Interviewer: The target is a GNAT family N-acetyltransferase from Acetobacteraceae, possibly a single domain of it: MGQAEIRFRPATEADFEYILDLSIRTMRAHLERIGRFDPERRRARMRQHLDAGSLHVIAREGATIGCCGLYDRGPHMELHSVFLEPALQGRGLGAEVFAALREAHPGRAWWIEVLKESPARRFWERQGFVLTGDAPFDWILERAPTA

The starting design is a minibinder of 76 residues: MFESDDSRERRFRDFRHRLRHAMENLNDSIYDFKKAYAKKRKKKGGGIGKRLKKILALIAYQIRKIVKLIKEFLSA

Modelled complex:
């Protein structure tokens, strides 16, 4: 329990292909069902995120378990590109990761986009996010700061 | 009880964030249109297809949302 601490480190160029591949492994089927899987667009977008310094590698006990992206937008933290290795999902790991993010950024509101086609909305709602808007293919969810 | 400079700055950053996000969605739809249009030309389809019309309608809607966002910010 205590030894399962989750750590975040800024991603570097050496991490780029891993993060891109993980994003594709996670999202391809969802995007293909709606005709929006475009690997060139995904690579370009992920490149922009890396160059902006938003991407992080997530490790647990020294082993890489996934990635996430963060932007400090002022009123809230924008969370994006939250991808965990599929073999590790289903054990409450996502909730542990987000709890660790909240500990690292205390008192902050949160903002995330989730693809409407994917099942991710229900997970984020369980984390205290509520629907506040939408985009053509995404739900917009926000979470108020906790006390 | 008093509105601060920090409160005004946070409202401006919120507007910037919302505008940036709306512009990104618009750019994605423009990209979708260009890709679908290139495919249609290769298949010799006549006129604007049903898919292209839906994307154009979405682009028009997104532009209206951006204009509304700007108007609301400027009127506050």
């Amino acid at each position: 329990m205590g030894q399962a601490e989750i750590r975040f480190r800024p991603a570097t160029e050496a991490d780029f292909e891993y993060i891109l591949d993980l994003s594709i492994r996670t999202m391809r089927a969802h995007l293909e069902r709606i005709g929006r899987f475009d690997p060139e667009r995904r690579r370009a977008r992920m490149r922009q995120h890396l160059d902006a310094g938003s991407l992080h590698v997530i490790a647990r006990e020294g082993a890489t378990i996934g990635c996430c992206g963060l932007y400090d937008r002022g009123p809230h933290m924008e969370l994006h590109s939250v991808f965990l290795e599929p073999a590790l999902q289903g054990r409450g790991l996502g909730a542990e990761v987000f709890a660790a993010l909240r500990e690292a950024h205390p008192g902050r509101a949160w903002w995330i986009e989730v693809l409407k086609e994917s099942p991710a909305r229900r997970f984020w709602e369980r984390q205290g996010f509520v629907l506040t808007g939408d985009a053509p293919f995404d739900w917009i969810l926000e979470r108020a700061p906790t006390a | 009880m008093f509105e601060s400079d920090d409160s005004r700055e946070r409202r401006f950053r919120d507007f910037r964030h919302r505008l940036r996000h709306a512009m990104e969605n618009l750019n994605d739809s423009i990209y979708d249109f260009k890709k679908a249009y290139a495919k249609k030309r290769k298949k010799k389809g006549g006129g604007i297809g049903k898919r292209l019309k839906k994307i154009l309608a979405l682009i028009a809607y997104q532009i209206r949302k951006i204009v509304k966002l700007i108007k609301e910010f400027l009127s506050a």

Where do they meet?

Designer: Mostly along the binder's first helix. One end lies by the target's R73, P75, H76, E78 and W111, the middle passes E113, I140 and the loop bearing P136 and F137, and the other end reaches a charged patch of R36, D38, R41 and R45. The second helix also touches P136 and F137. Every structure and binding outcome here comes from computation, with no experiment behind it.

Interviewer: What does the binder substitution D14->E do?

Designer: It is predicted to be neutral. The aspartate, on the first helix, only grazes the target's P75, and the longer glutamate does the same. The starting design stays.

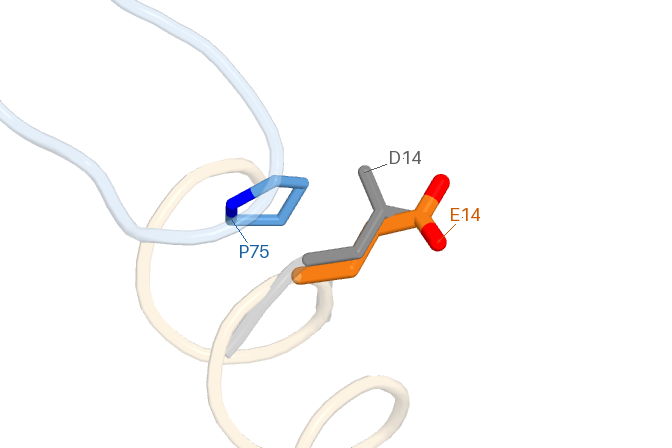
D14->E beside the target's P75, with the old side chain gray, the new one orange and target residues blue. Throughout, dashed lines are the polar contacts of just the one model drawn; the text counts only contacts that most of the models share.

Interviewer: And H17->T + K65->H, one on each helix?

Designer: The variant ranks about level and is not kept. The binder's H17 packs against the target's R73, H76 and W111, hydrogen bonding to the last two. The smaller threonine retains only the packing on H76 and W111. Meanwhile position 65 goes from brushing the target's D134 to resting on A135 and P136. The pose shifts too, so gains and losses may cancel.

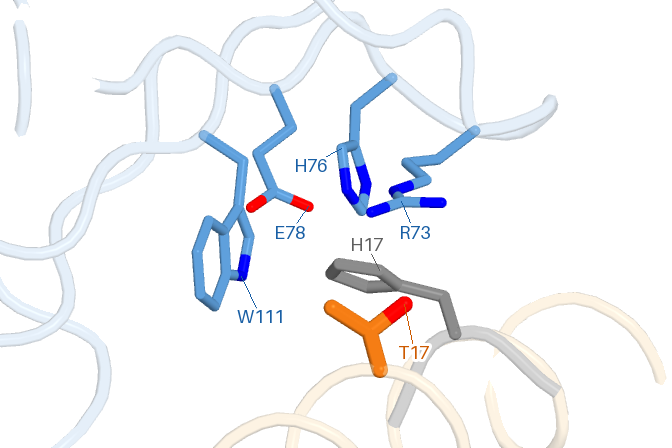
H17->T with the target's R73, H76, E78 and W111.

Interviewer: How does R20->L + D32->H fare?

Designer: Predicted affinity falls steeply, and the variant has no reliable placement. The binder's R20 forms a salt bridge with the target's E78, despite lying near the positive R73, and D32 bridges to R36 and R41. Leucine and histidine supply neither of the original charges, which plausibly explains the fall, though I cannot divide the blame.

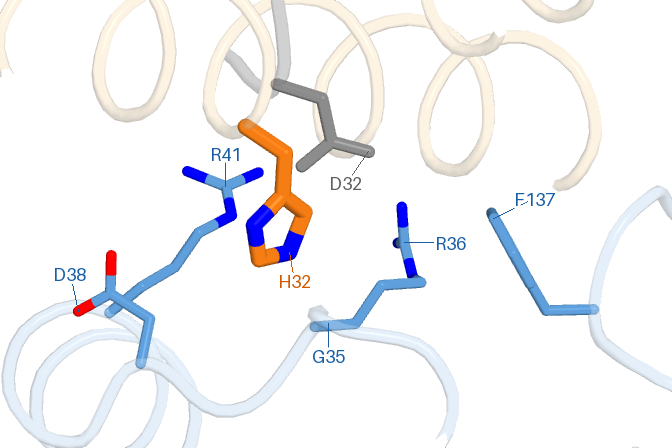
D32->H among the target's R36, D38, R41 and F137.

Interviewer: What about R10->A + Y31->W?

Designer: It comes out behind in the prediction, with its position on the target uncertain. The binder's R10 hardly reaches the target's P75, whereas Y31 hydrogen bonds to D38 and packs against D38 and R41. Tryptophan is bulkier and lacks the hydroxyl, making it the likelier cause, but the two are not separated.

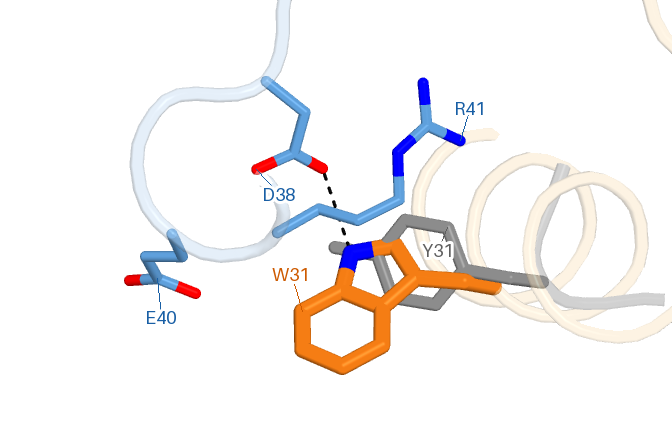
Y31->W near the target's D38, E40 and R41.

Interviewer: Suppose the substitutions are N25->Y + Y31->N.

Designer: That pair is predicted to be deleterious. The binder's N25 touches only the target's P136, while tyrosine there covers A135 through F137 and hydrogen bonds to D138 and the F137 backbone. But the short asparagine at 31 has no lasting contact, and the binder's D32 now sits near the like-charged D38 of the target. Those costs may outweigh the gains. So far nothing replaces the starting design.

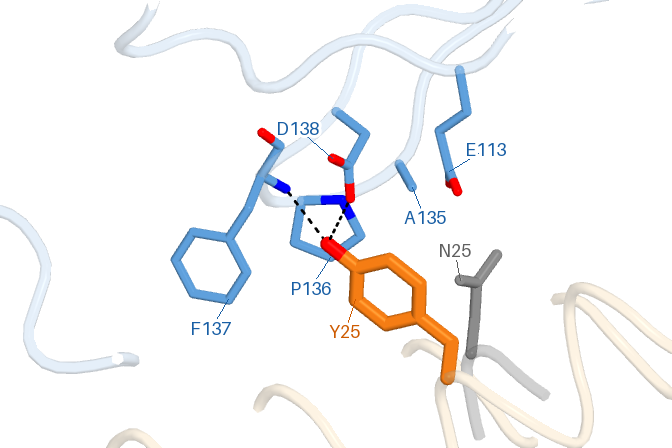
N25->Y with the target's A135, P136, F137 and D138.

Interviewer: What happens with D14->G + H17->R?

Designer: It ranks worse and is set aside. The binder adopts a different pose, with arginine 17 against the target's A52, away from the histidine's partners R73, H76 and W111. Glycine 14 gives up a faint touch on P75. Arginine may be unwelcome beside R73, and glycine tends to loosen a helix, so either could contribute.

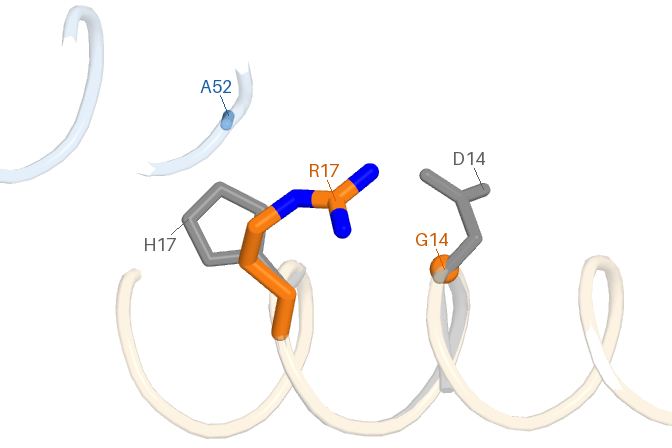
H17->R and D14->G with the target's A52, the old binder laid onto the new pose.

Interviewer: And R13->V + R20->V + N25->G + D28->S?

Designer: It is predicted to bind far worse, and no convincing complex emerges. The binder's R13 and N25 normally lean on the target's P75 and P136, R20 pairs with E78, and D28 has a salt bridge to R45 and a backbone hydrogen bond with R41. All four become smaller, three lose a charge, and the replacements favor helix less. No single culprit can be named.

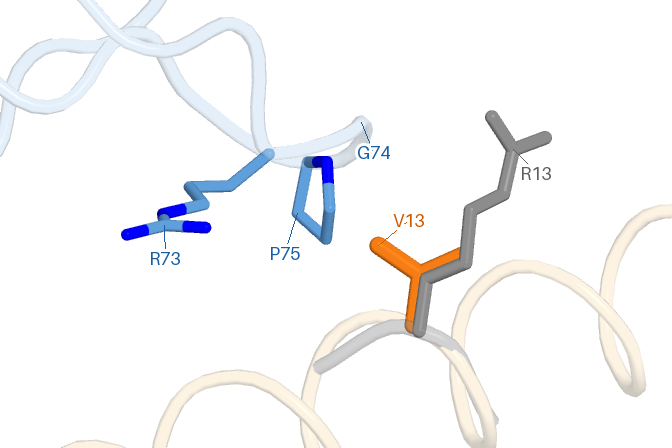
R13->V by the target's R73, G74 and P75, the variant laid onto the earlier design's pose.

Interviewer: What comes of H17->F + S29->L?

Designer: Predicted affinity rises, and this becomes the best design so far. Phenylalanine forfeits the histidine's hydrogen bonds but packs against the target's R73, H76, W111 and now E78. Serine 29 has no consistent partner, while leucine reaches P136 and F137. The binder's R18 also gains a salt bridge to the target's E142, although R20 and L58 each shed some packing. Better nonpolar coverage is a reasonable explanation, with the credit belonging to the pair.

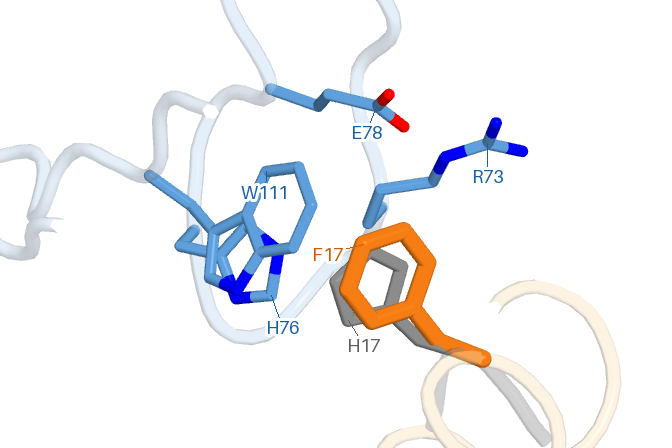
H17->F with the target's R73, H76, E78 and W111.

Interviewer: With both carried forward, what does K35->L do?

Designer: Predicted affinity is essentially unchanged, so lysine stays. It forms a salt bridge with the target's D38, and leucine simply packs against that residue. This charge pair appears replaceable, perhaps because water weakens salt bridges at the edge of an interface.

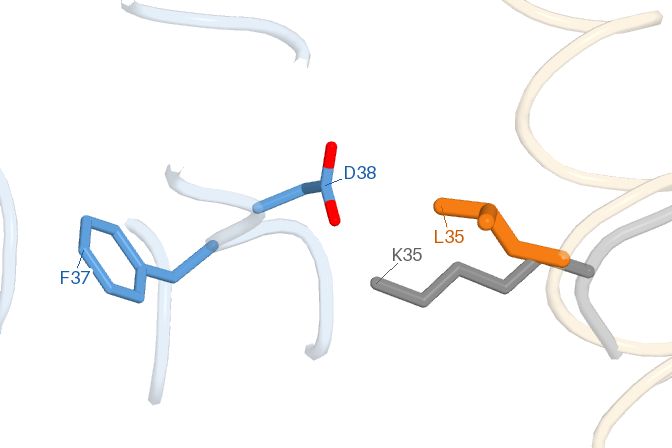
K35->L beside the target's F37 and D38.

Interviewer: And L29->R?

Designer: It falls far behind in the prediction. Arginine still lies on the target's P136 and F137, but brings a positive charge close to R36. The binder's N25 and Y31 also lose packing, though D28 gains a salt bridge to the target's R41. I infer that a charged side chain suits this nonpolar spot poorly, with repulsion adding to the cost. Leucine stays.

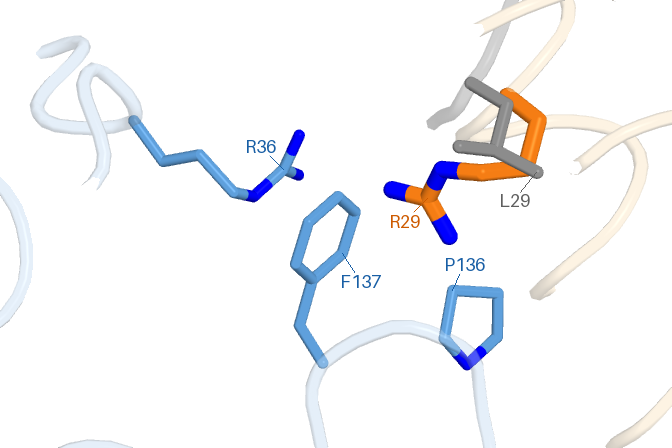
L29->R with the target's R36, P136 and F137.

Interviewer: How about H21->F, midway along the first helix?

Designer: The substitution is predicted to be neutral and is not adopted. Both rings pack against the target's W111, E113 and I140. Phenylalanine adds A135 but cannot hydrogen bond to E113, and the binder's L58 loses touch with the target's F137. It looks like an even trade.

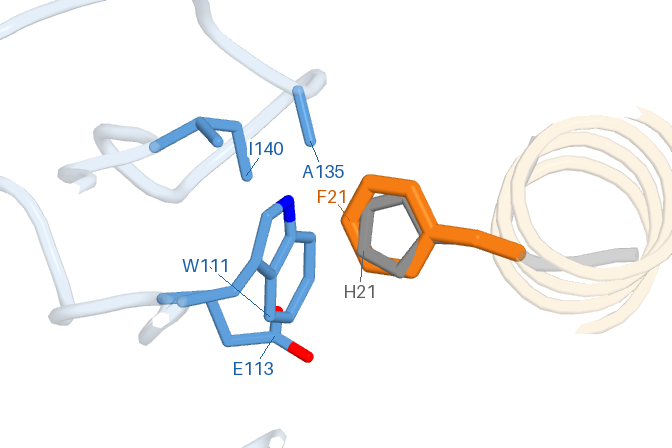
H21->F among the target's W111, E113, A135 and I140.

Interviewer: What is the result of D14->T?

Designer: It ranks better and takes over as the best design so far. Threonine, like aspartate, only skims the target's P75, so its own contacts do not explain the gain. The neighboring binder residue R13 settles against P75 again. Removing a negative charge may help, but that is conjecture.

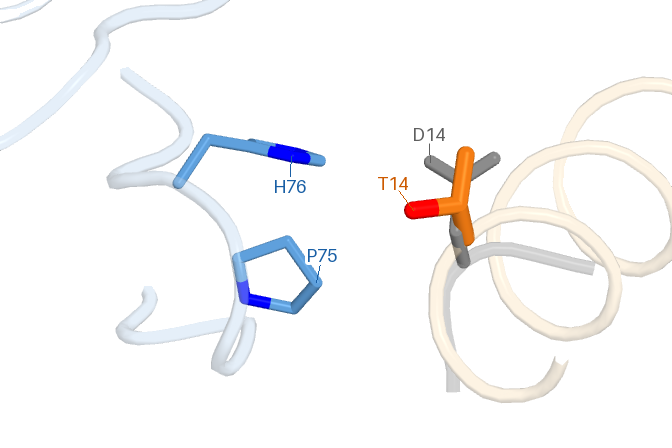
D14->T near the target's P75 and H76.

Interviewer: From there, what about F17->E + R18->H + R51->L + Q62->M?

Designer: The set is predicted to be strongly deleterious, leaving no trustworthy pose. Glutamate replaces the ring that packs on the target's R73, H76, E78 and W111, and could repel E78. The binder's R18 only brushes the target's E142, while on the second helix R51 hydrogen bonds to the G35 backbone and Q62 rests on P136. Losing the ring is a plausible cause, but any of the others may share in it.

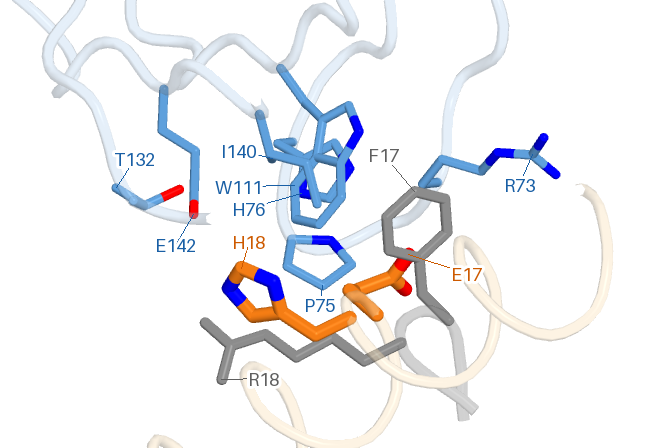
F17->E and R18->H with the target's R73, H76, W111 and E142.

Interviewer: And F17->R + D28->Y?

Designer: It ranks much worse, and the prediction cannot place it with confidence. Arginine puts a positive charge where phenylalanine lies against the target's R73, and tyrosine cannot maintain the salt bridge from binder position 28 to R45. Every variant with a charge at 17 loses ground, although each carries other substitutions.

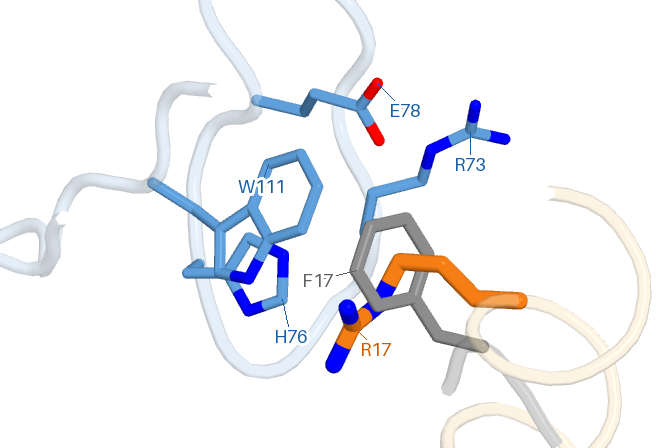
F17->R with the target's R73, H76, E78 and W111.

Interviewer: What does L29->E + D32->N give?

Designer: A large drop in predicted affinity, again without a dependable pose. Glutamate puts a charge where leucine covers the target's P136 and F137. Asparagine keeps the shape of the binder's D32 but lacks the charge for its salt bridges to R36 and R41. Both could hurt. Like the previous two variants, this one is discarded.

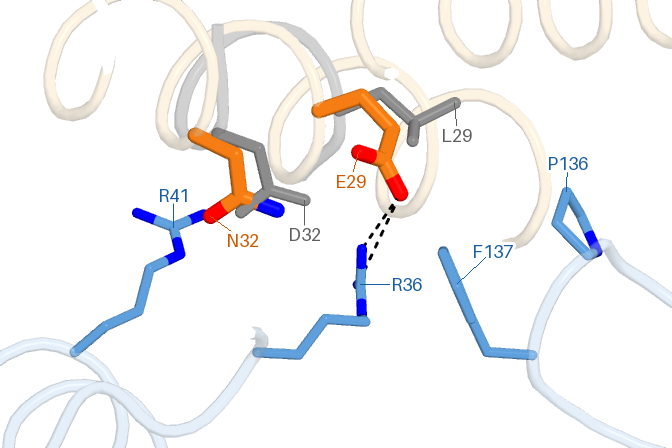
L29->E and D32->N with the target's R36, R41, P136 and F137.

Interviewer: How does E3->K + R13->M + Y61->R + Q62->T do?

Designer: It comes out ahead in the prediction, and all four enter the best design so far. Binder position 3, in a loop, stays clear of the target. Methionine 13 packs on P75 as arginine does, without the charge. On the second helix, arginine 61 just reaches the target's D134, where tyrosine has no regular contact, and threonine 62 eases away from P136. The binder's L58 regains P136, while K65 loses a salt bridge to D134. These modest changes do not reveal which substitution helps.

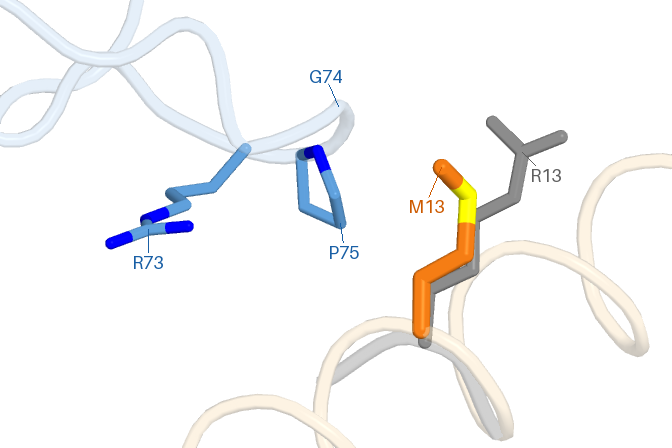
R13->M beside the target's R73, G74 and P75.

Interviewer: And T14->E in that design?

Designer: It is predicted to bind worse, so threonine remains. Where threonine scarcely meets the target's P75, glutamate packs on P75 and H76 and hydrogen bonds to H76, and the binder's R18, R20 and H21 gain contacts too. But it also approaches the target's negative E142, which may cost more than those contacts return. That fits threonine outranking both acidic residues, while swapping one acid for the other makes no difference.

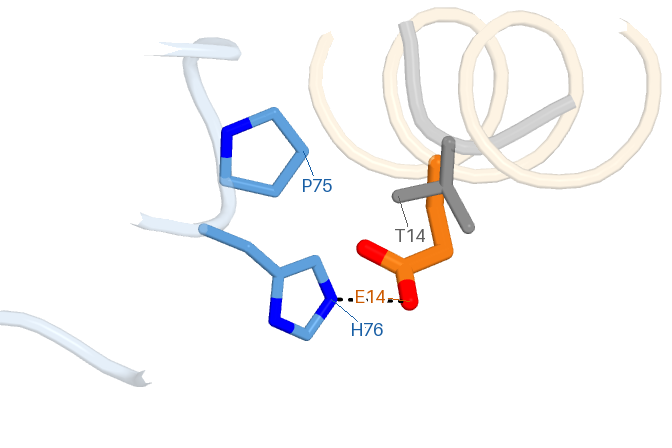
T14->E with the target's P75 and H76.

Interviewer: Which design is best overall?

Designer: The one carrying E3->K + R13->M + D14->T + H17->F + S29->L + Y61->R + Q62->T. It ranks far better than the start, and its predicted interface is confident.

Its sequence is: MFKSDDSRERRFMTFRFRLRHAMENLNDLIYDFKKAYAKKRKKKGGGIGKRLKKILALIARTIRKIVKLIKEFLSA

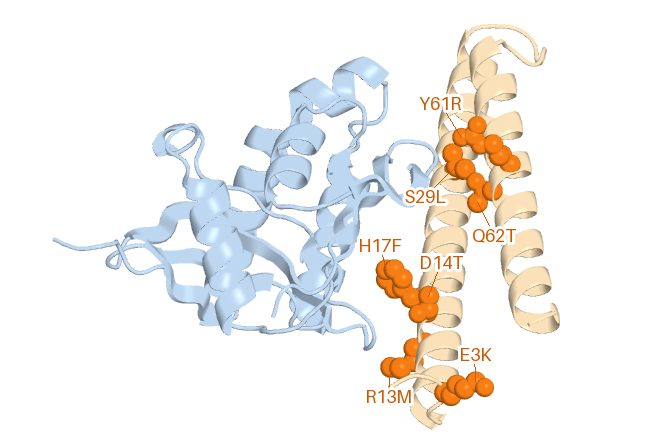
The whole final complex, with the target pale blue, the binder pale orange and side chains that differ from the start as orange spheres.

Interviewer: So what does this target want from a binder?

Designer: The predictions favor a helix combining nonpolar packing with well-placed acids. On the binder, that means phenylalanine at 17 against the target's R73, H76, E78 and W111, and leucine at 29 on P136 and F137, supported by L58. Position 21 takes either ring tried, histidine or phenylalanine, and near the target's P75, methionine suits 13 and threonine suits 14. The binder's D28 and D32 answer the target's R36, R41 and R45, with Y31 against D38. Variants that replace those three, or R20, all rank worse, though always with accompanying substitutions. Position 35 accepts lysine or leucine.

The predictions argue against arginine at 29 and an acid at 14 and, less directly, against glutamate at 29 or either charge at 17. Extra contacts may not pay when they bring like charges together.